Mutations in a minibinder against a peptidoglycan recognition protein

The target is a peptidoglycan recognition protein family domain-containing protein from Streptosporangiaceae, or possibly one domain of it: MSMLSRRDWGARPPKDAYTTLNRTKGVKIHYTGDHVDPALAREHAKCVATVKAIQDHHMDGNGWIDIGYSLVVCPHRTIFQGRGAGHLPAANGAGLNSDHYAILGLVGTSGLTQPPDDLLLGILDAIDYLREHGGAGKEIKGHRDGYSTDCPGEALYTWITSGTPRPTSDDSR

The starting design is a 72-residue minibinder: QKIKLSREEIEKMLKEINAEAIAKGYSRAEIQNADPDNPKSMLKYLRKMAKKKLSPKNKKKIEILIKYYEQQ

A model of the two together, with the target as the first chain:
């Protein structure tokens, strides 16, 4: 498992204290609701820049205390710490955040739309981390399972509803 | 008078409000733009929801939550 701390990726400090979560029913998986440059799959530095831009949008655009996700996963099987294990996320929607941690996978509505195998493996690593350190239960759902939205996109949602099969070298493409 | 609510009570009220709002086709953007750790963002969301055509029971929950977040 490869994980970048908030310091490692240059996160801004949160504007205020997080609410503590001791347990959840599980996790909800998100994608970006926007274009994702396919170069993210080749250039990790672009992933870092993207996560920083998402945090800026949440804090400066939405007025949130911090990036709204618990963890972010890039196409390089690397986890970026967001609000983290043990803390209430904001990304699932009002009234839906205490039941599930929020994991963002860096794929979008255009550009990089199909999750590479390393992104899927990184999401599985993130789920294991939240189960071990955040008291996450067994539920693995998509953002759309809480209300009407296209998130996390058809590719990720199909993977979720198929039981999150682990990619193998024979199956990966 | 101070309103005291646990996180579990707040989340239950929000779930009930949101279930009716979703059933009535109200905008999901308002739901997504509320950070539970930021009282100002919660108030902005709740005040928009107060203007929707929701049941009297859920309107009362919204009023209680507004008073709660105004204290924060």
């Amino acid at each position: 498992m490869s994980m970048l701390s908030r310091r490692d990726w240059g996160a801004r400090p949160p504007k205020d204290a997080y609410t503590t979560l001791n347990r959840t029913k599980g996790v909800k998986i998100h994608y970006t609701g926007d274009h994702v440059d396919p170069a993210l799959a080749r250039e990790h530095a672009k992933c870092v820049a993207t996560v920083k831009a998402i945090q800026d949008h949440h804090m400066d655009g939405n007025g949130w205390i911090d990036i709204g996700y618990s963890l972010v996963v890039c196409p390089h099987r690397t986890i970026f710490q967001g609000r983290g294990a043990g803390h209430l996320p904001a990304a699932n929607g009002a009234g839906l955040n205490s039941d599930h941690y929020a994991i963002l996978g860096l794929v979008g509505t255009s550009g990089l739309t199909q999750p590479p195998d390393d992104l899927l493996l990184g999401i599985l690593d993130a789920i294991d981390y939240l189960r071990e350190h955040g008291g996450a239960g067994k539920e693995i759902k998509g953002h759309r399972d809480g209300y009407s939205t296209d998130c996390p996109g058809e590719a990720l949602y199909t993977w979720i509803t198929s039981g999150t099969p682990r990619p193998t070298s024979d199956d990966s493409r | 008078q101070k309103i005291k609510l646990s996180r579990e009570e707040i989340e239950k009220m929000l779930k009930e409000i949101n279930a009716e709002a979703i059933a009535k086709g109200y905008s999901r953007a308002e739901i997504q733009n509320a950070d539970p750790d930021n009282p100002k963002s919660m108030l902005k969301y709740l005040r928009k929801m107060a203007k929707k055509k929701l049941s009297p029971k859920n309107k009362k929950k919204i009023e209680i939550l507004i008073k709660y977040y105004e204290q924060q």

The site is made of target loops, chiefly Ala17 to Thr19, Gly63 to Asp66, Leu88 to Asp99 and Gly146 to Asp150, together with Lys25 and Arg83. The binder meets them mainly with its first helix and the loop that follows. All structures and effects on binding here are computational judgments from a model of the interface, and none is measured.

Each mutant is made from and compared with the parent sequence, meaning the best design up to that point. Mutations are always in the binder.

1. What happens when Arg7Ile puts a branched hydrocarbon side chain in the first helix? Prediction: binding is much stronger. The arginine only grazes the target, whereas isoleucine rests against target Thr19 and Leu88. Binder Glu11 also gains hydrogen bonds to the backbone of target Gly95 and Asn97. A compact nonpolar group probably suits this patch better than a long, charged one and helps seat the helix. The mutant becomes the parent sequence.

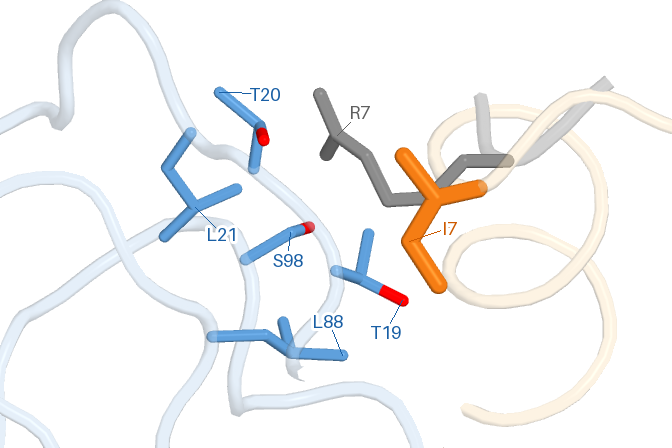
Arg7Ile, with the old side chain in gray, the new one in orange, and target Thr19, Thr20, Leu21, Leu88 and Ser98 in blue. Dashes in these pictures mark polar contacts in a single prediction; the text follows the consensus of the predictions, so the two can differ.

2. How does the binder's loop respond to Asp37Val? Prediction: binding is greatly reduced. Aspartate forms a salt bridge with target Arg83, hydrogen-bonds to the side chain and backbone of target Thr19, and lies against target Tyr18 and Ile65. Valine keeps only the Ile65 contact. It is similar in size but has no charge or hydrogen-bonding group, which likely explains the loss. Asp37 stays.

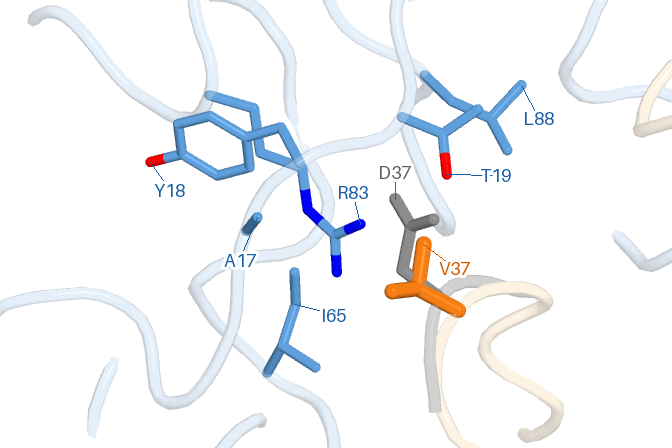
Asp37Val beside target Tyr18, Thr19, Ile65 and Arg83.

3. What follows from a pair of histidines, Glu11His and Gln32His? Prediction: binding is much weaker. His11 still hydrogen-bonds to target Ser98 but gives up glutamate's bonds to the backbone of target Gly95, Asn97 and Ser98. His32 gains contacts, including hydrogen bonds to the backbone of target Ala91 and Gly93. The losses at position 11 may outweigh these gains, though this mutant cannot separate the two effects. Neither mutation is kept.

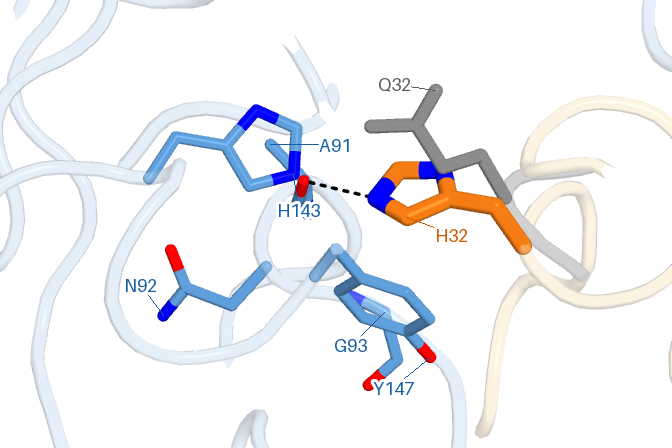
Gln32His among target Ala91, Asn92, Gly93, His143 and Tyr147.

4. What does Asn18Leu, a swap of polar for nonpolar in the first helix, do? Prediction: binding is improved. Asparagine's hydrogen bond to the backbone of target Ala94 gives way to leucine's packing against target Leu96 and Tyr147. In the binder's loop, the Ile31 backbone gains a hydrogen bond to target Tyr147, and Asn33 bonds to the backbone of target Ala91. Covering these hydrophobic side chains seems worth more than the lost bond. Leu18 joins Ile7 in the parent sequence.

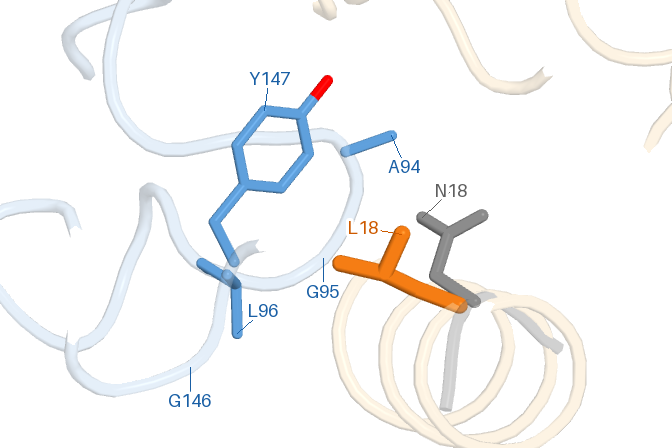
Asn18Leu with target Ala94, Leu96 and Tyr147.

5. How does the design fare with Leu18Trp and Ile31Val, one side chain larger and the other smaller? Prediction: the pair weakens binding. Tryptophan reaches target Tyr147 but not Leu96, and Val31 lacks the backbone hydrogen bond that Ile31 makes to that tyrosine. Binder Ile22 loses touch with it too. The bulky ring may fit poorly here, but either mutation could contribute, and both are dropped.

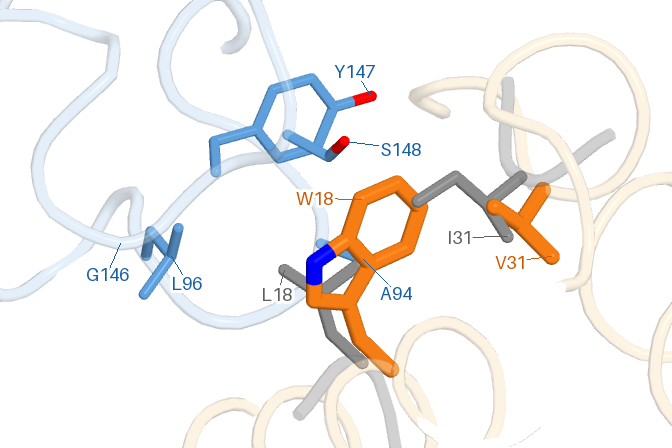
Leu18Trp and Ile31Val near target Ala94, Leu96 and Tyr147.

6. What is the effect of Glu11Leu? Prediction: binding is sharply reduced. Glutamate lies along target Gly95, Asn97 and Ser98, hydrogen-bonding to their backbone and to the serine side chain. Leucine only brushes this loop, and binder Ile7 comes away from target Leu88. Exposed backbone groups need polar partners, so a hydrocarbon probably has little to offer them. The parent sequence keeps Glu11.

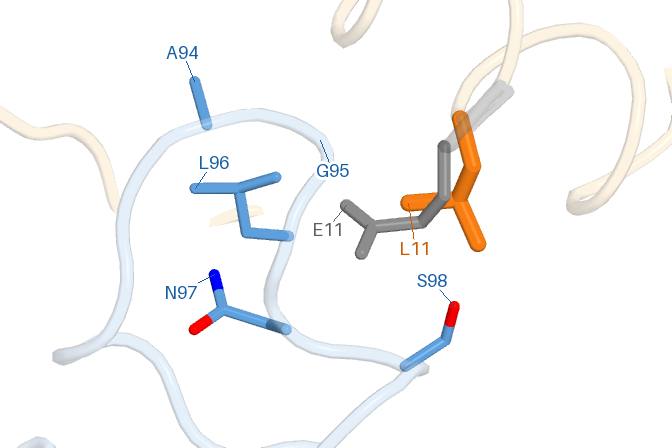
Glu11Leu beside the target stretch from Ala94 to Ser98.

7. What if Leu18Ala is combined with Asp35Glu? Prediction: binding is far weaker. Alanine falls short of target Leu96 and Tyr147. Glu35 preserves aspartate's salt bridge with target Arg83 and its hydrogen bond to the backbone of target Ile65, but leaves target Ala90, while binder Asn33 loses its bond to target Ala91. Lost hydrophobic cover is a plausible cause, although the longer acid may also disturb the loop. Neither mutation goes forward.

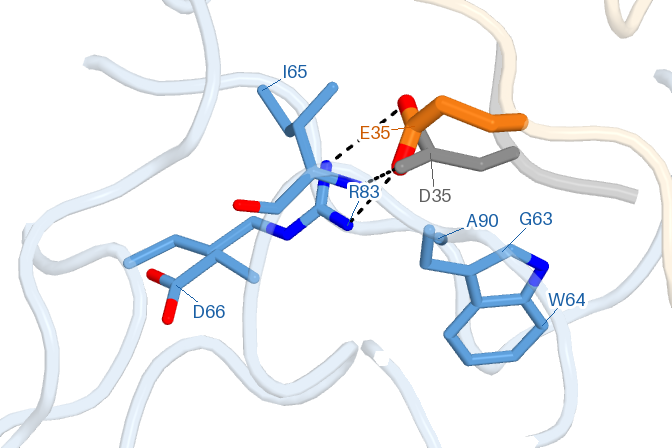
Asp35Glu with target Trp64, Ile65, Arg83 and Ala90.

8. How does Glu11Met, which supplies a flexible, unbranched side chain, compare? Prediction: it greatly weakens binding. Methionine finds no lasting contact in place of glutamate's hydrogen bonds. The binder shifts on the target, with its Ile7 leaving target Leu88 and its Leu14 leaving target Ala94 and Gly95. Since methionine has similar reach, glutamate's carboxylate appears to be what holds this part of the helix in place. Glu11 remains.

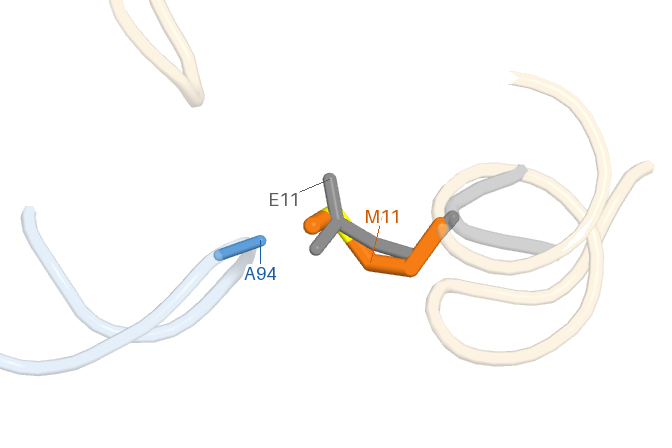
Glu11Met near target Ala94, with the old binder laid onto the new pose.

9. What comes of introducing a positive charge with Ile22Lys? Prediction: binding is reduced. Isoleucine, in the first helix, leans on target Tyr147, whereas lysine only skims target Gly146 and Tyr147. The cost could come from lost packing, from placing a charge beside a largely nonpolar patch, or from both. Ile22 is retained.

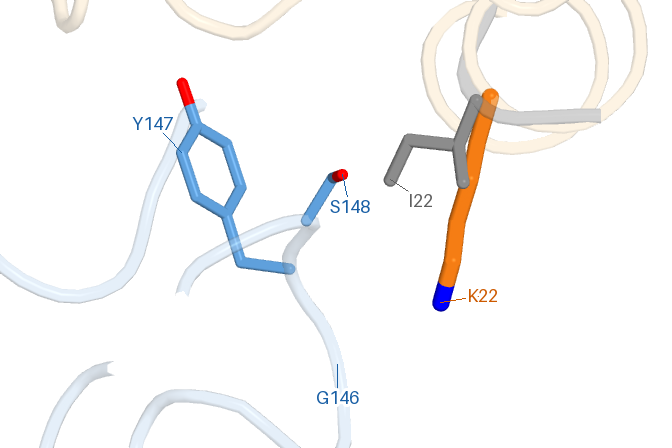
Ile22Lys next to target Gly146, Tyr147 and Ser148.

10. What do the loop mutations Asn38Ser and Lys52Leu do together? Prediction: binding is stronger. Serine keeps asparagine's hydrogen bond to the backbone of target Gly63 and sheds its contact with target Ile65. Position 52 has no persistent contact with the target as either lysine or leucine. The contacts do not explain the gain, and neither mutation can be credited alone. Both enter the parent sequence.

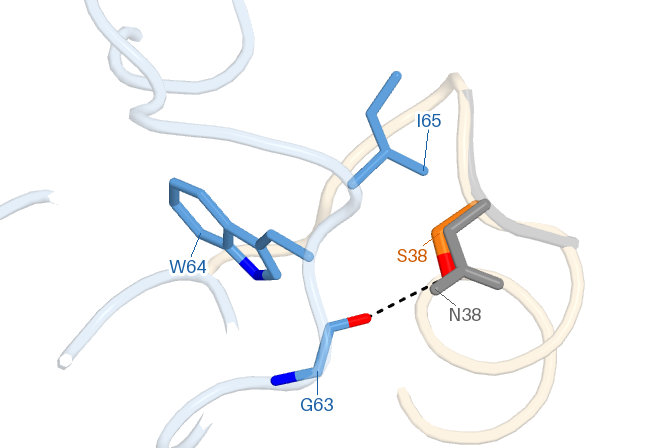
Asn38Ser alongside target Gly63, Trp64 and Ile65.

11. What happens when Asp35Tyr exchanges a small acid for an aromatic ring? Prediction: binding is much reduced. The salt bridge with target Arg83 and the hydrogen bond to the backbone of target Ile65 disappear. Tyr35 instead touches target Ala94 and bonds through its own backbone to target Trp64. The binder changes position, and its Leu14 parts from target Ala94 and Gly95. The ring probably has neither the charge nor the size for this spot, so Asp35 stays.

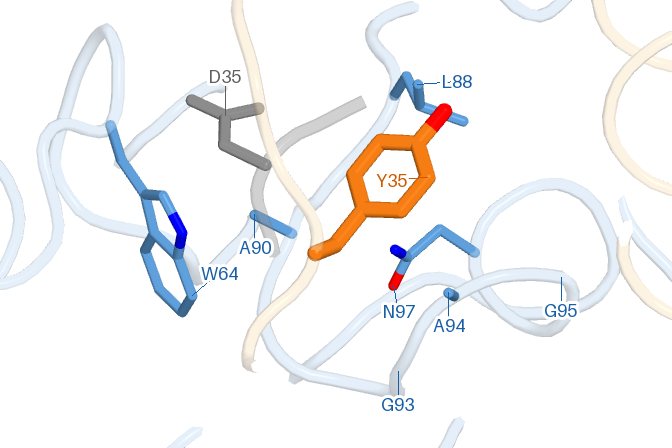
Asp35Tyr with target Trp64, Ala90, Ala94 and Gly95.

12. How does the charge reversal Arg28Glu play out? Prediction: binding is essentially unchanged. Arginine and glutamate both hydrogen-bond to target Thr149, and glutamate also rests against that residue and target Ser148. A threonine hydroxyl can donate or accept a hydrogen bond, which may be why either charge serves at this loop position. The parent sequence keeps Arg28.

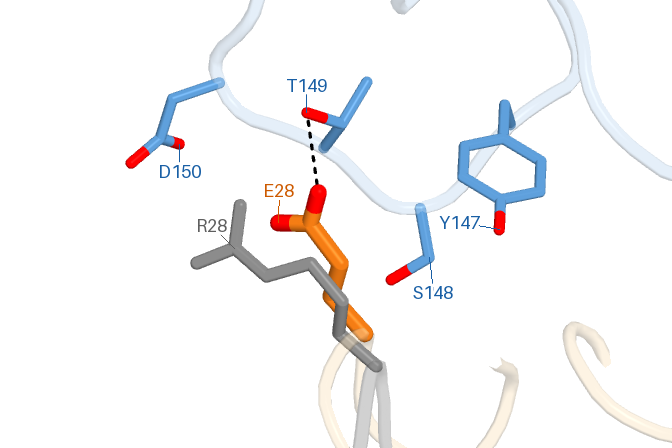
Arg28Glu by target Tyr147, Ser148, Thr149 and Asp150.

13. What does an aromatic side chain do in Leu18Phe? Prediction: binding is weaker. Phenylalanine retains leucine's contact with target Tyr147 but misses target Leu96, and binder Ile22 no longer reaches the tyrosine. The tryptophan mutant shows the same pattern, and here there is no second mutation to cloud it. Shape seems to matter as well as hydrophobicity, and Leu18 is kept.

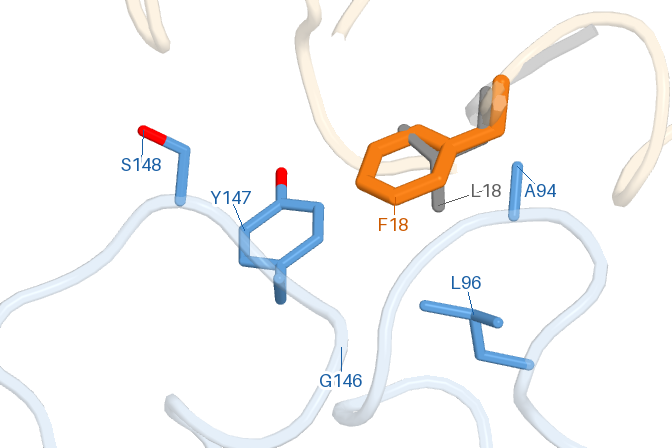
Leu18Phe with target Ala94, Leu96 and Tyr147.

14. What is the result of pairing Glu11Asp with Ile22Thr? Prediction: binding is about the same. The shorter acid still touches target Gly95 and hydrogen-bonds to the backbone and side chain of target Ser98, though glutamate's other backbone bonds are gone. Thr22 loses isoleucine's contact with target Tyr147. Unless the mutations offset each other, a carboxylate at Ser98 seems sufficient, and lost packing alone may not explain the cost of Ile22Lys. Neither mutation is adopted.

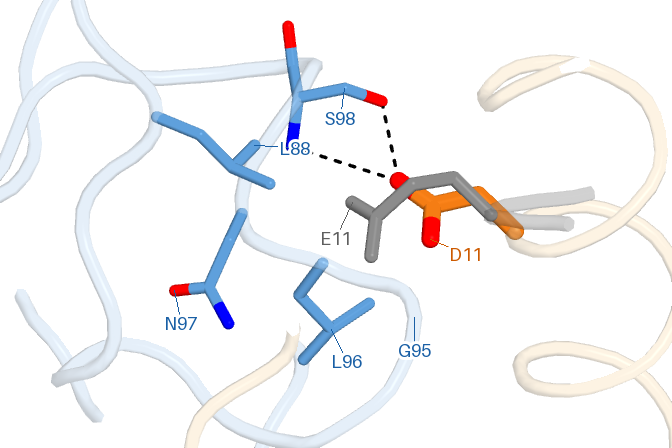
Glu11Asp beside target Gly95, Asn97 and Ser98.

15. How does the loop take Asn33Leu? Prediction: there is little change in binding. Asparagine lies against target Trp64 and hydrogen-bonds to the backbone of target Ala90 and Ala91. Leucine forfeits those bonds but nestles against target Trp64, Ala91 and Tyr147. With both backbone groups and aromatic rings nearby, added packing plausibly makes up for the polar contacts. Asn33 remains.

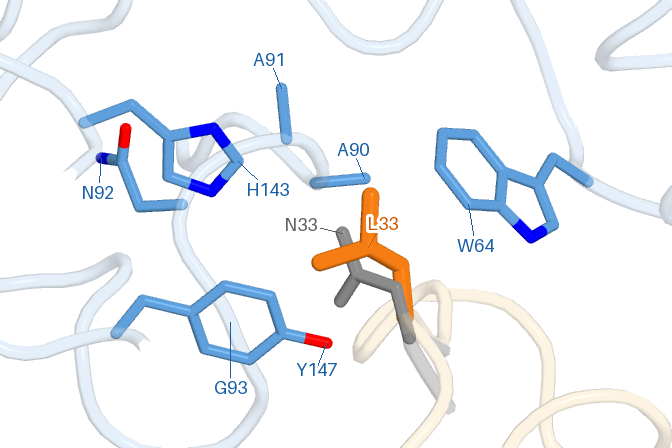
Asn33Leu among target Trp64, Ala90, Ala91 and Tyr147.

16. What does Ile31Val do on its own? Prediction: binding is roughly unchanged. The backbone hydrogen bond from Ile31 to target Tyr147 is lost, and valine makes only glancing contact there, so that bond appears to contribute little. This points to tryptophan as the likelier cause of the weaker predicted binding in mutant 5, although the parent sequence differs. Ile31 stays.

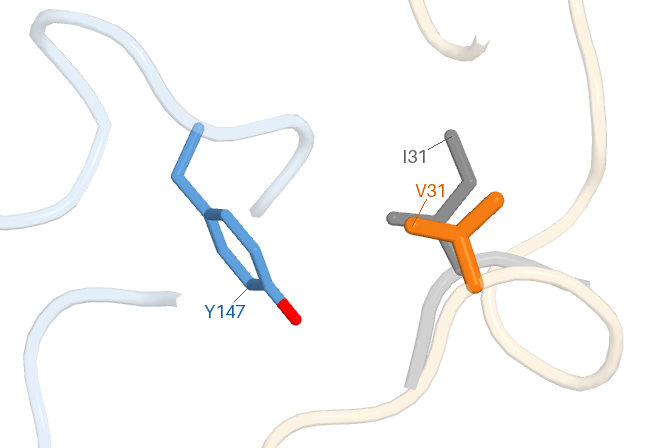
Ile31Val next to target Tyr147.

17. What follows when Ser41Gln lengthens a side chain in the second helix? Prediction: the mutation weakens binding. Serine hardly reaches target Gly63 and Trp64, while glutamine sits against both, and binder Arg28 gains contact with target Tyr147. These added contacts do not account for the result. One possibility is that confining a flexible amide without a hydrogen-bond partner costs more than the packing returns. Ser41 is retained.

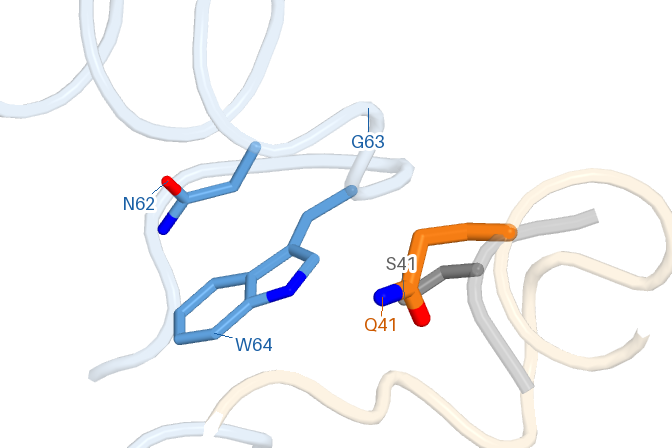
Ser41Gln near target Asn62, Gly63 and Trp64.

The best design overall is mutant 10, which carries Arg7Ile, Asn18Leu, Asn38Ser and Lys52Leu. Its predicted binding is much stronger than that of the starting design, and its interface is modelled with confidence.

Its sequence is: QKIKLSIEEIEKMLKEILAEAIAKGYSRAEIQNADPDSPKSMLKYLRKMAKLKLSPKNKKKIEILIKYYEQQ

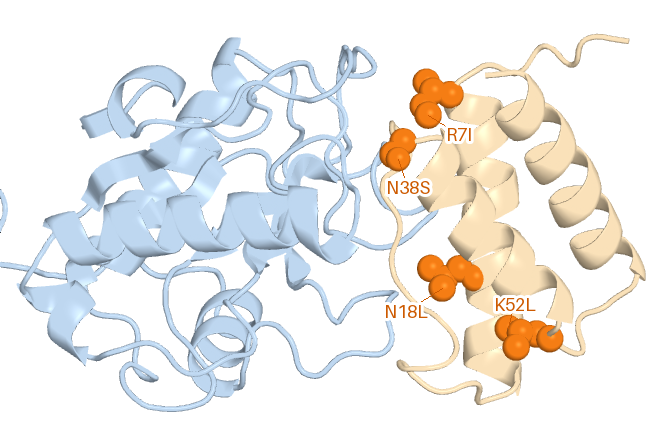
The whole final complex, with the target in pale blue, the binder in pale orange and the side chains that differ from the start as orange spheres.

Against this target, the predictions favor acidic anchors supported by medium-sized aliphatic side chains. Binder position 11 calls for a carboxylate facing the target loop from Gly95 to Ser98: glutamate serves, and aspartate appears tolerated. Aspartates at binder positions 35 and 37 pair with target Arg83 and bond to nearby backbone. Isoleucine is favored at position 7, against target Thr19 and Leu88, and leucine at position 18, where it spans target Leu96 and Tyr147.

Binder Ser38 and Leu52 are favored as a pair, for reasons the contacts leave open, while positions 28, 31 and 33 accept the alternatives tried. The predictions argue against nonpolar side chains at 11 or 37, aromatic rings at 18 or 35, arginine at 7, lysine at 22 and glutamine at 41.